Mutations in a nanobody designed against a bacterial lysozyme inhibitor LprI N-terminal domain-containing protein

Target sequence: MQQLESLYRQGYQSEVVDRTLEKMIALENAQTRRELEIIEADLQVYERQYQMTSRDFQERFHDGELGDGADYFEWSALCDMAQILRERLHALQSER

Starting nanobody, numbered sequentially along the chain: EVQLVESGGGLVQAGGSLRLSCVASGITNFYLVQAWYRQPPGNERDWVATIGAGSIYYADSVKGRFTVSRDNAKNTLYLQMNSLEPEDTATYYCWDRLRKIWGQGTLVTVSS

Predicted starting complex, target first:
């Protein structure tokens, strides 16, 4: 009985499932854009504070030139997250 | 309202272990960038560890002894502390970088 109801509902709701998926993708895209904007603003604050681009920072940080500081580790983590979110936005746009 | 609540602190002998938890309430995306800090009695707050999406960094003084992990489904950040030393005595705080909020802290006391 439950298996038959499940098959019925899957077939009956095919177009609803498609529209729901489209809405979910749009919400995920908007969330990712908001998060990226916050992180990129924070990266610019670090760039002004240390008078260095995040690209130059990453190179010097990974070469060990900057020492150990909480700011530097947070800055590096934010750079990595920004890249992940940029890649996520690209993937979400491609799924259309 | 968003809050971070640490727990798991207590009194432990040198060489012992503790596991701290930081539970976020009112948050649905507790997975971006979080950190642990600690404040020894009478001292400034010191960085302990940072966890991002694909990277984890530790202060030299805890490297190899402490491990950070995260359970995004439970909105919980963990700090596993092994081989504890009296110098690890501090109030431990979690930090959410995206929202710029601190927890209230949990006291860890390591006796010799």
């Amino acid at each position: 009985m439950q298996q038959l109801e499940s098959l019925y509902r899957q077939g009956y709701q095919s177009e609803v499932v498609d529209r729901t998926l489209e809405k979910m993708i749009a919400l995920e895209n908007a969330q990712t854009r908001r998060e990226l904007e916050i992180i990129e603003a924070d990266l610019q604050v670090y760039e002004r504070q240390y008078q260095m681009t995040s690209r130059d920072f990453q190179e010097r940080f990974h070469d060990g030139e900057l020492g150990d500081g909480a700011d530097y580790f947070e800055w590096s983590a934010l750079c990595d997250m920004a890249q992940i979110l940029r890649e996520r936005l690209h993937a979400l746009q491609s799924e259309r | 309202e968003v809050q971070l609540v640490e727990s798991g602190g207590g009194l432990v002998q040198a060489g012992g272990s503790l596991r701290l938890s930081c539970v976020a309430s009112g948050i649905t995306n507790f997975y971006l960038v979080q950190a642990w800090y600690r404040q020894p009695p009478g001292n400034e707050r010191d960085w302990v560890a940072t966890i991002g999406a694909g990277s984890i960094y530790y202060a030299d003084s805890v490297k190899g002894r402490f491990t950070v992990s995260r359970d995004n489904a439970k909105n919980t950040l963990y700090l596993q502390m092994n081989s504890l030393e009296p110098e690890d005595t501090a109030t431990y705080y979690c930090w959410d970088r995206l929202r710029k909020i601190w927890g209230q802290g949990t006291l860890v006391t390591v006796s010799s």

All structures and outcomes described here are computational predictions, and none has been measured in the laboratory.

(1) Ala53→Leu + Tyr57→Leu, both in CDR2, is predicted to impair binding relative to the starting nanobody, which serves as the baseline. Originally, Ala53 rests on target Ile84, while Tyr57 lies against target Phe61, Phe73 and Ser76 and hydrogen-bonds to that serine. The mutant cannot be placed reliably on the target. Leucine adds bulk at 53 and removes both ring and hydroxyl at 57, so either change could be responsible.

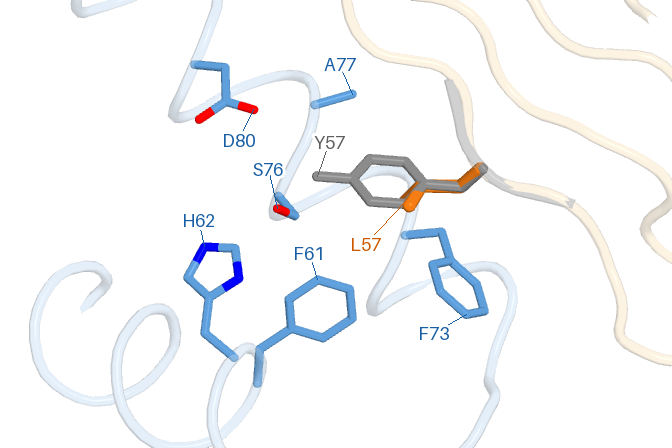
Tyr57→Leu laid onto the earlier pose near target Phe61, Phe73 and Ser76, with the old side chain gray, the new one orange and target residues blue. In every panel, a dashed line is a polar contact in that particular model; the text counts only contacts that most of the models share.

(2) On its own, Tyr57→Asp is expected to reduce affinity. No dependable pose emerges to replace the tyrosine's contacts. A short, charged carboxylate is probably a poor partner for target Phe61 and Phe73, whose rings offer a broad nonpolar surface.

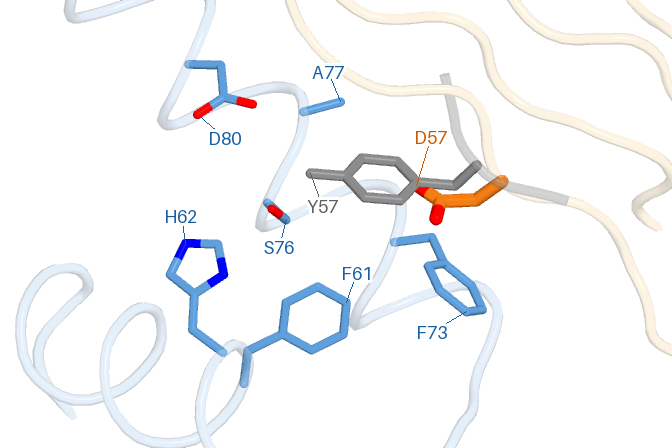
Tyr57→Asp beside target Phe61, Phe73 and Ser76.

(3) The CDR2 pair Gly52→Phe + Tyr57→Phe is predicted to diminish binding, and the binding mode becomes uncertain. Phenylalanine preserves the ring at 57 but cannot hydrogen-bond to target Ser76. Gly52 has no consistent target contact, and a ring there may crowd the interface or strain the loop. The design cannot separate these effects.

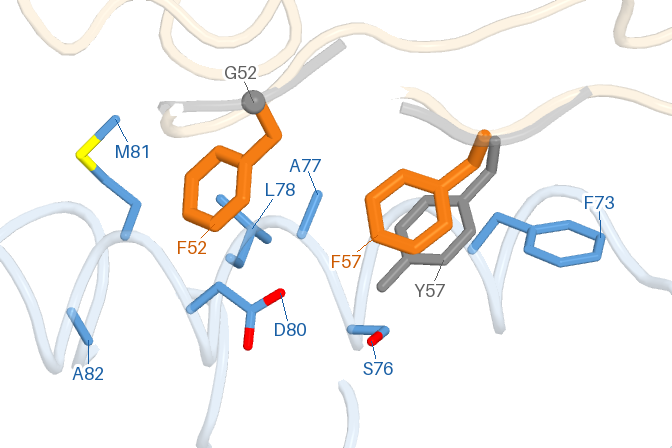
Gly52→Phe + Tyr57→Phe laid onto the earlier pose near target Phe73, Ser76, Ala77 and Met81.

(4) Val33→Met, in CDR1, leaves predicted affinity essentially unchanged. Valine sits on target Ala77, and the longer, flexible methionine also reaches target Glu74, Leu78 and Met81. The wider contact brings no evident benefit, so the baseline keeps valine.

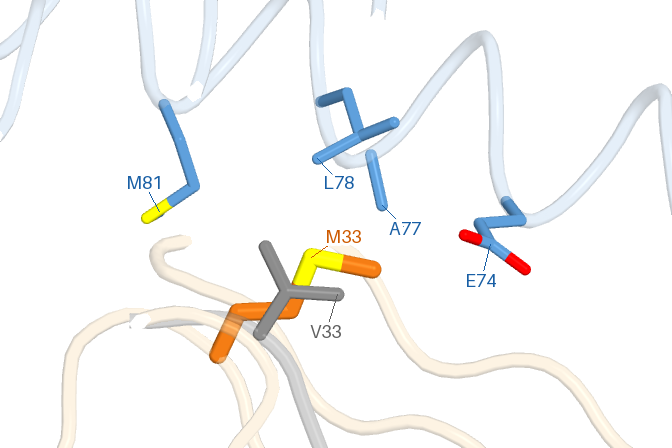
Val33→Met among target Glu74, Ala77, Leu78 and Met81.

(5) Leu32→Tyr + Arg97→Gln is predicted to improve binding and becomes the baseline. In CDR1, Tyr32 retains the leucine's contact with target Met81 and adds packing and a hydrogen bond with target Glu35. In CDR3, Gln97 replaces the arginine's salt bridges to target Asp42 and Glu74 with hydrogen bonds, while still lying against Glu74 and Leu78. A neutral amide thus appears adequate beside these acids, although the gain cannot be assigned to either mutation alone.

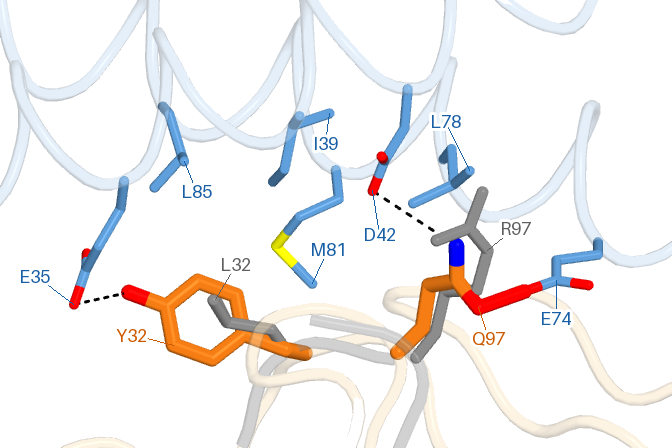
Leu32→Tyr + Arg97→Gln with target Glu35, Asp42, Glu74, Leu78 and Met81.

(6) Against this new baseline, Val33→Leu is expected to reduce affinity. Valine now contacts target Ala77 and Leu78, whereas the leucine design has no trustworthy pose. Since methionine was tolerated, albeit in the earlier background, length alone is an unlikely cause. Leucine's branched end may be harder to accommodate than a slender chain.

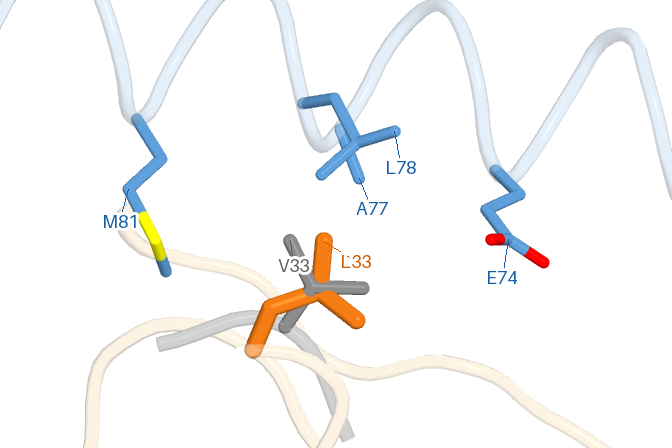
Val33→Leu facing target Ala77 and Leu78.

(7) Gly52→Tyr + Ser55→Thr is predicted to impair binding severely. In the baseline, both CDR2 residues graze target Ala77, and Ser55 also brushes target Asp80. The mutant finds no convincing placement. As in design 3, an aromatic ring at 52 may demand space that is unavailable, but that change again comes with a second mutation.

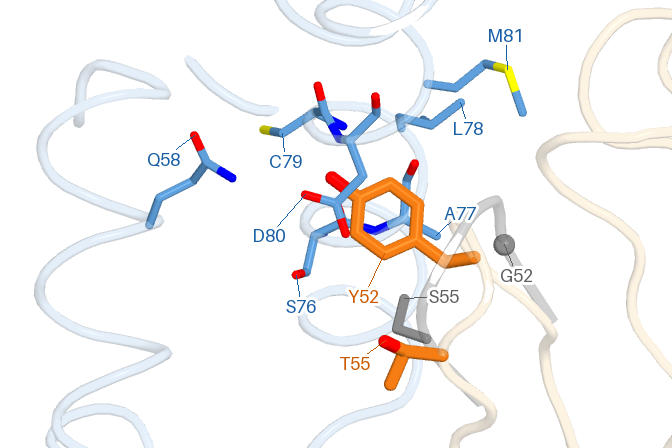
Gly52→Tyr + Ser55→Thr laid onto the earlier pose near target Ala77, Asp80 and Met81.

(8) Binding is predicted to diminish with Lys100→Ser in CDR3. The lysine forms a salt bridge with target Asp42, and without it the pose is poorly defined. Serine has neither the reach nor the charge to substitute. With position 97 already neutral, this ion pair may be especially valuable.

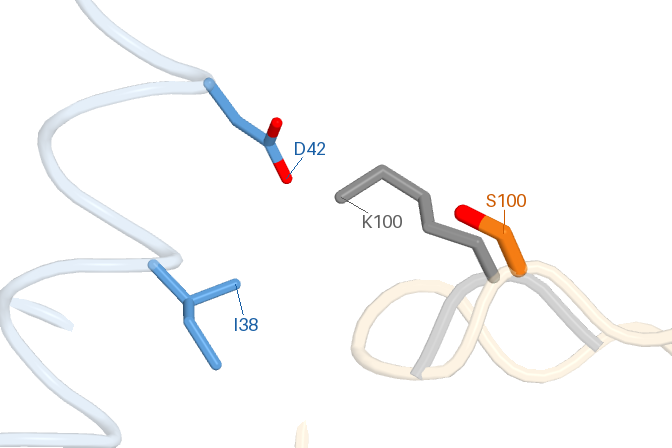
Lys100→Ser near target Ile38 and Asp42.

(9) Val33→Trp is expected to reduce affinity sharply. The valine's snug contact with target Ala77 and Leu78 gives way to a complex that cannot be modelled with confidence. A large, rigid indole probably cannot fit against this helix, consistent with a site that accepts only compact or pliable side chains.

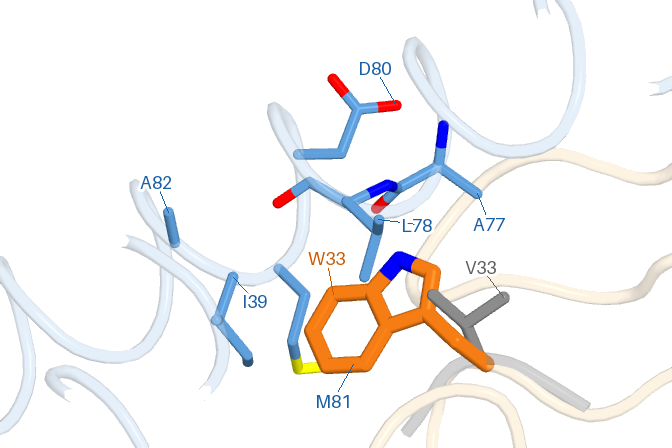
Val33→Trp laid onto the earlier pose near target Ala77, Leu78 and Met81.

(10) Ser55→Asp is predicted to boost binding and is carried forward. The serine only skims target Ala77 and Asp80, and the aspartate brings a negative charge close to Asp80, which would ordinarily be unfavorable. Elsewhere, nanobody Tyr31 loses its packing against target Arg88. These contacts do not explain the improvement.

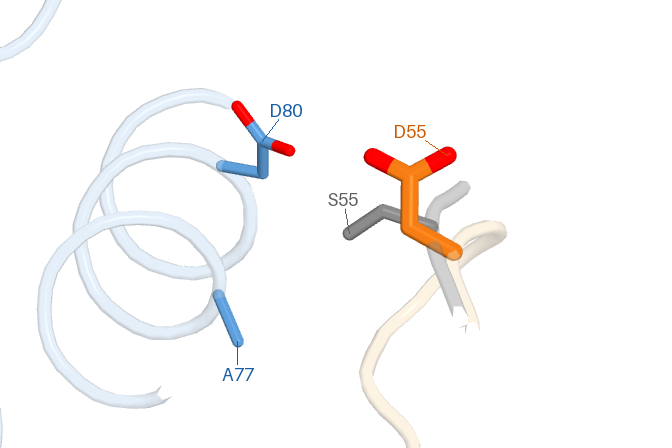
Ser55→Asp beside target Ala77 and Asp80.

(11) Ala53→Ile is predicted to impair binding, and alanine stays. The alanine makes only glancing contact with target Met81 and Ile84, whereas isoleucine packs against both. Although the hydrophobic match looks suitable, it does not pay off, perhaps because a bulky, β-branched side chain disturbs the seating of CDR2.

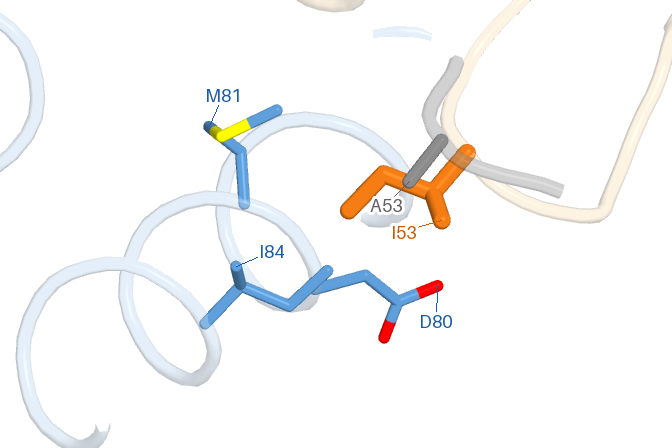
Ala53→Ile next to target Asp80, Met81 and Ile84.

(12) In CDR1, Asn29→Asp is expected to reduce affinity. The asparagine lies at the edge of contact with target Glu35, and aspartate places a like charge there with almost no change in shape. Repulsion is a plausible cause, though design 10 shows that neighboring acids are not always penalized.

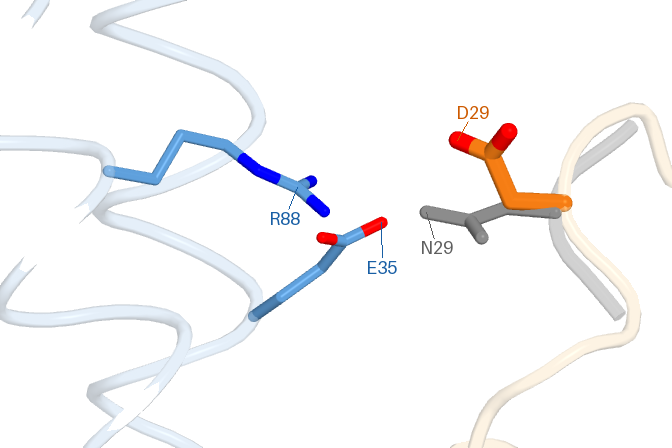
Asn29→Asp near target Glu35 and Arg88.

(13) Tyr57→Val is predicted to diminish binding greatly. The baseline tyrosine packs against target Phe61 and Phe73, but the valine design yields no reliable arrangement. Together with the aspartate of design 2, this suggests that the site needs a broad ring, for which a small side chain is no substitute even when hydrophobic.

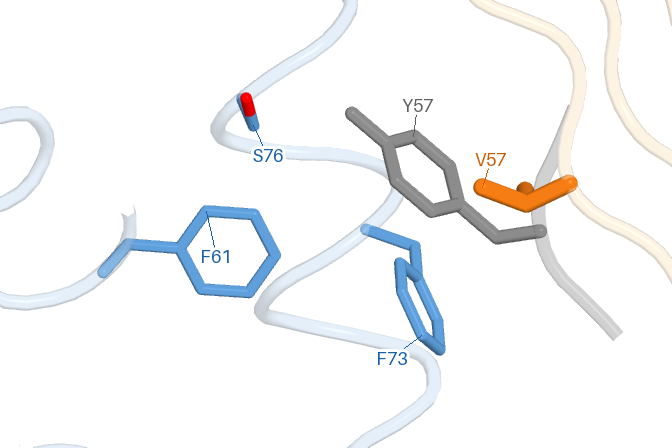
Tyr57→Val opposite target Phe61, Phe73 and Ser76.

(14) A large reduction in affinity is expected from Tyr31→Pro + Tyr57→Gln, which leaves the pose unresolved. Tyr31 has only a faint contact with target Met81 in this baseline, but proline could distort the CDR1 backbone. Glutamine removes the ring that meets target Phe61 and Phe73. That loss could suffice, given the earlier designs, though the proline's share is unknown.

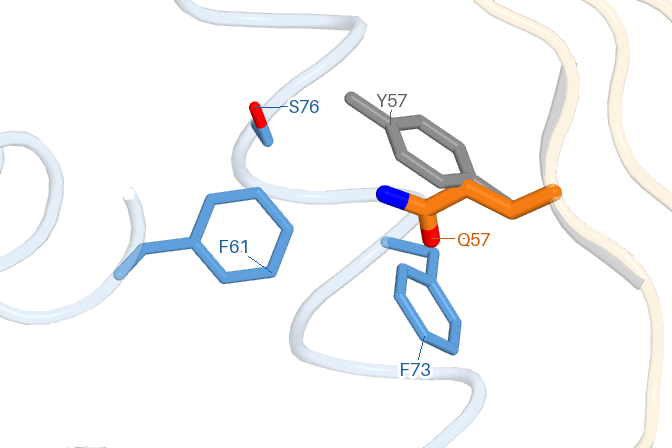
Tyr57→Gln laid onto the earlier pose near target Phe61, Phe73 and Ser76.

(15) Leu98→Phe, in CDR3, is expected to enhance affinity substantially and becomes the baseline. Leucine contacts target Glu35 and Ile38, and phenylalanine keeps both while extending to Ile39. The larger ring probably covers this hydrophobic stretch of helix more completely. Other nanobody residues adjust: Tyr31 gains a hydrogen bond to target Glu35, Tyr32 loses contact with target Leu85, and Gln97 gives up its hydrogen bond to target Glu74.

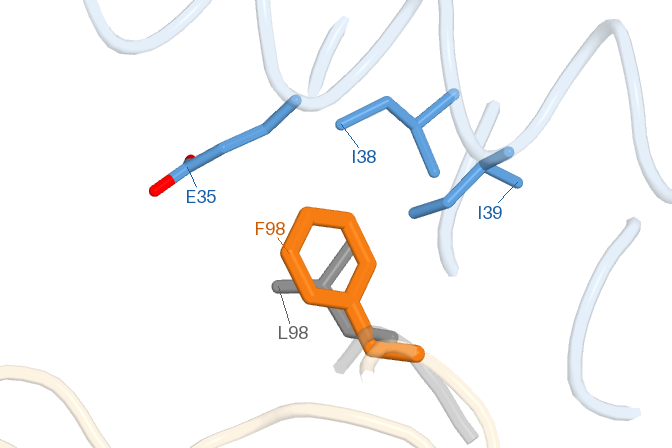
Leu98→Phe against target Glu35, Ile38 and Ile39.

(16) With Ala53→Pro, predicted binding is about the same, and the mutation is not kept. Alanine just reaches target Ile84, while proline rests on target Asp80, Met81 and Ile84. Its compact ring seems easier to accommodate than isoleucine, but the added contact again offers no advantage.

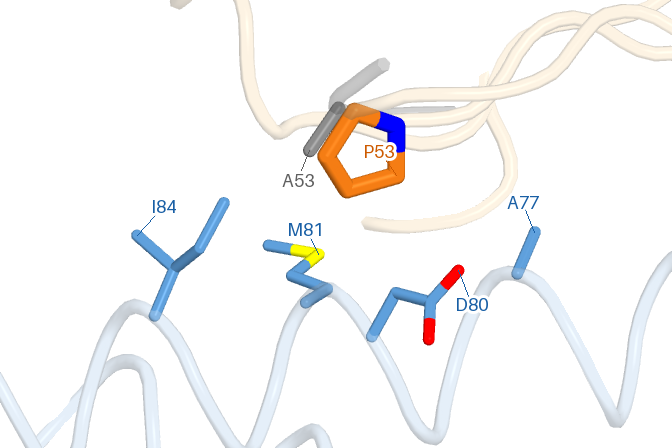
Ala53→Pro near target Asp80, Met81 and Ile84.

(17) Tyr31→Glu + Phe98→Asn is predicted to impair binding markedly. In the baseline, Tyr31 hydrogen-bonds to target Glu35 and Arg88 and packs against Glu35 and Met81, while Phe98 covers Glu35, Ile38 and Ile39. The mutant adopts a different pose in which neither new residue holds a lasting contact. Removing both rings probably releases this side of the interface, although their separate contributions are unresolved.

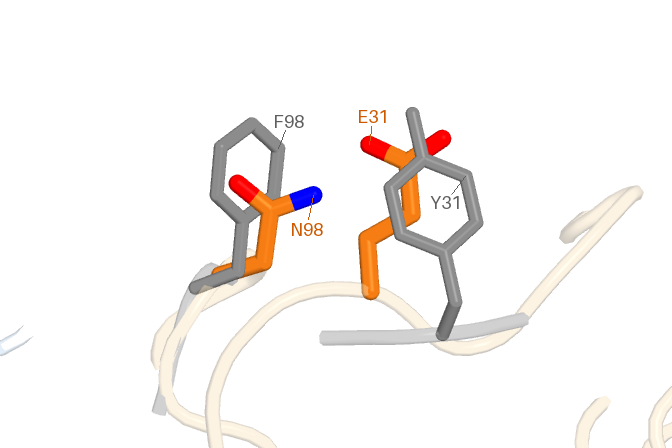
Tyr31→Glu + Phe98→Asn with the earlier nanobody laid onto the new pose, where no target residue is near enough to be drawn.

(18) Tyr31→Arg is predicted to diminish binding. The tyrosine's hydrogen bonds and packing disappear, and the arginine lies near the like charge of target Arg88. Nanobody Tyr32 regains contact with target Leu85, evidently without compensating. A neutral, hydrogen-bonding ring appears better suited to a site flanked by both an acid and a base.

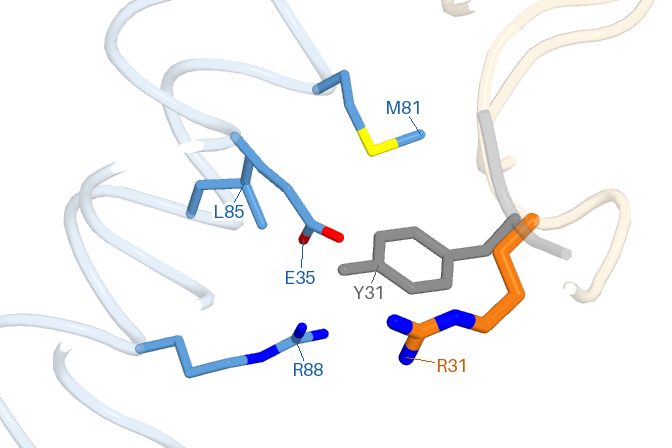
Tyr31→Arg among target Glu35, Met81, Leu85 and Arg88.

(19) Ala53→Ser has no appreciable effect on expected affinity and is not adopted. Alanine lightly touches target Ile84, and serine makes similarly marginal contact with target Asp80, Met81 and Ile84. Nanobody Tyr31 loses its hydrogen bond to target Glu35 without apparent cost. Position 53 seems to accept compact residues whether polar or not.

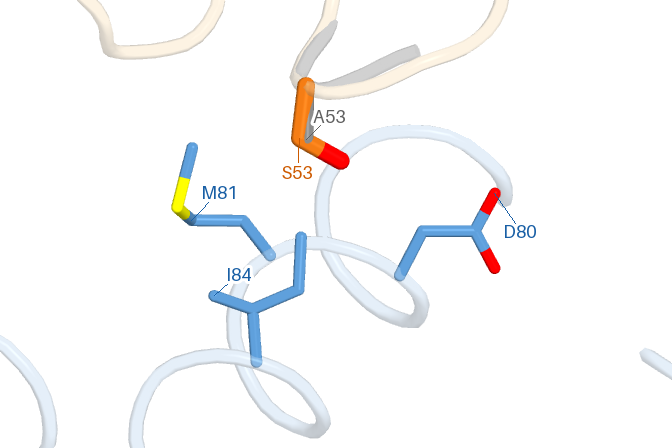
Ala53→Ser beside target Asp80, Met81 and Ile84.

The best design overall is design 15, which carries Leu32→Tyr + Ser55→Asp + Arg97→Gln + Leu98→Phe. It is predicted to bind far better than the starting nanobody, and its interface is modelled with confidence.

Final nanobody: EVQLVESGGGLVQAGGSLRLSCVASGITNFYYVQAWYRQPPGNERDWVATIGAGDIYYADSVKGRFTVSRDNAKNTLYLQMNSLEPEDTATYYCWDQFRKIWGQGTLVTVSS

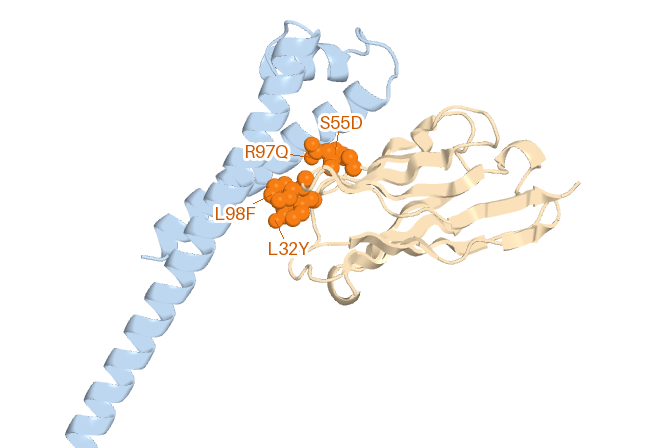
The final complex, with the target pale blue, the nanobody pale orange and the side chains that differ from the start shown as orange spheres.

For this largely helical site, the predictions favor aromatic side chains at well-defined positions. Nanobody Phe98 covers target Ile38 and Ile39 and gives the clearest gain from a single mutation. Tyr57 meets target Phe61 and Phe73 and hydrogen-bonds to Ser76, with the unmutated framework residue Trp47 alongside on target Ala70 and Phe73. Tyr31 hydrogen-bonds to target Glu35 and Arg88, and Tyr32 also engages Glu35. At target Asp42, the favored arrangement is a salt bridge from Lys100 with a hydrogen bond from Gln97, although the glutamine and Tyr32 are only ever introduced together. Aspartate is preferred to serine at 55, for reasons the contacts leave open.

Near target Ala77, Leu78 and Ile84, the predictions favor restraint: valine or a flexible methionine at nanobody position 33, a compact residue at 53 and, more tentatively, glycine at 52. They argue against leucine or tryptophan at 33, isoleucine at 53, aspartate at 29, arginine at 31, and the removal of either the ring at 57 or the charge at 100. Additional contact is not sufficient in itself, since it accompanies a predicted gain at position 98 but none at 33 or 53.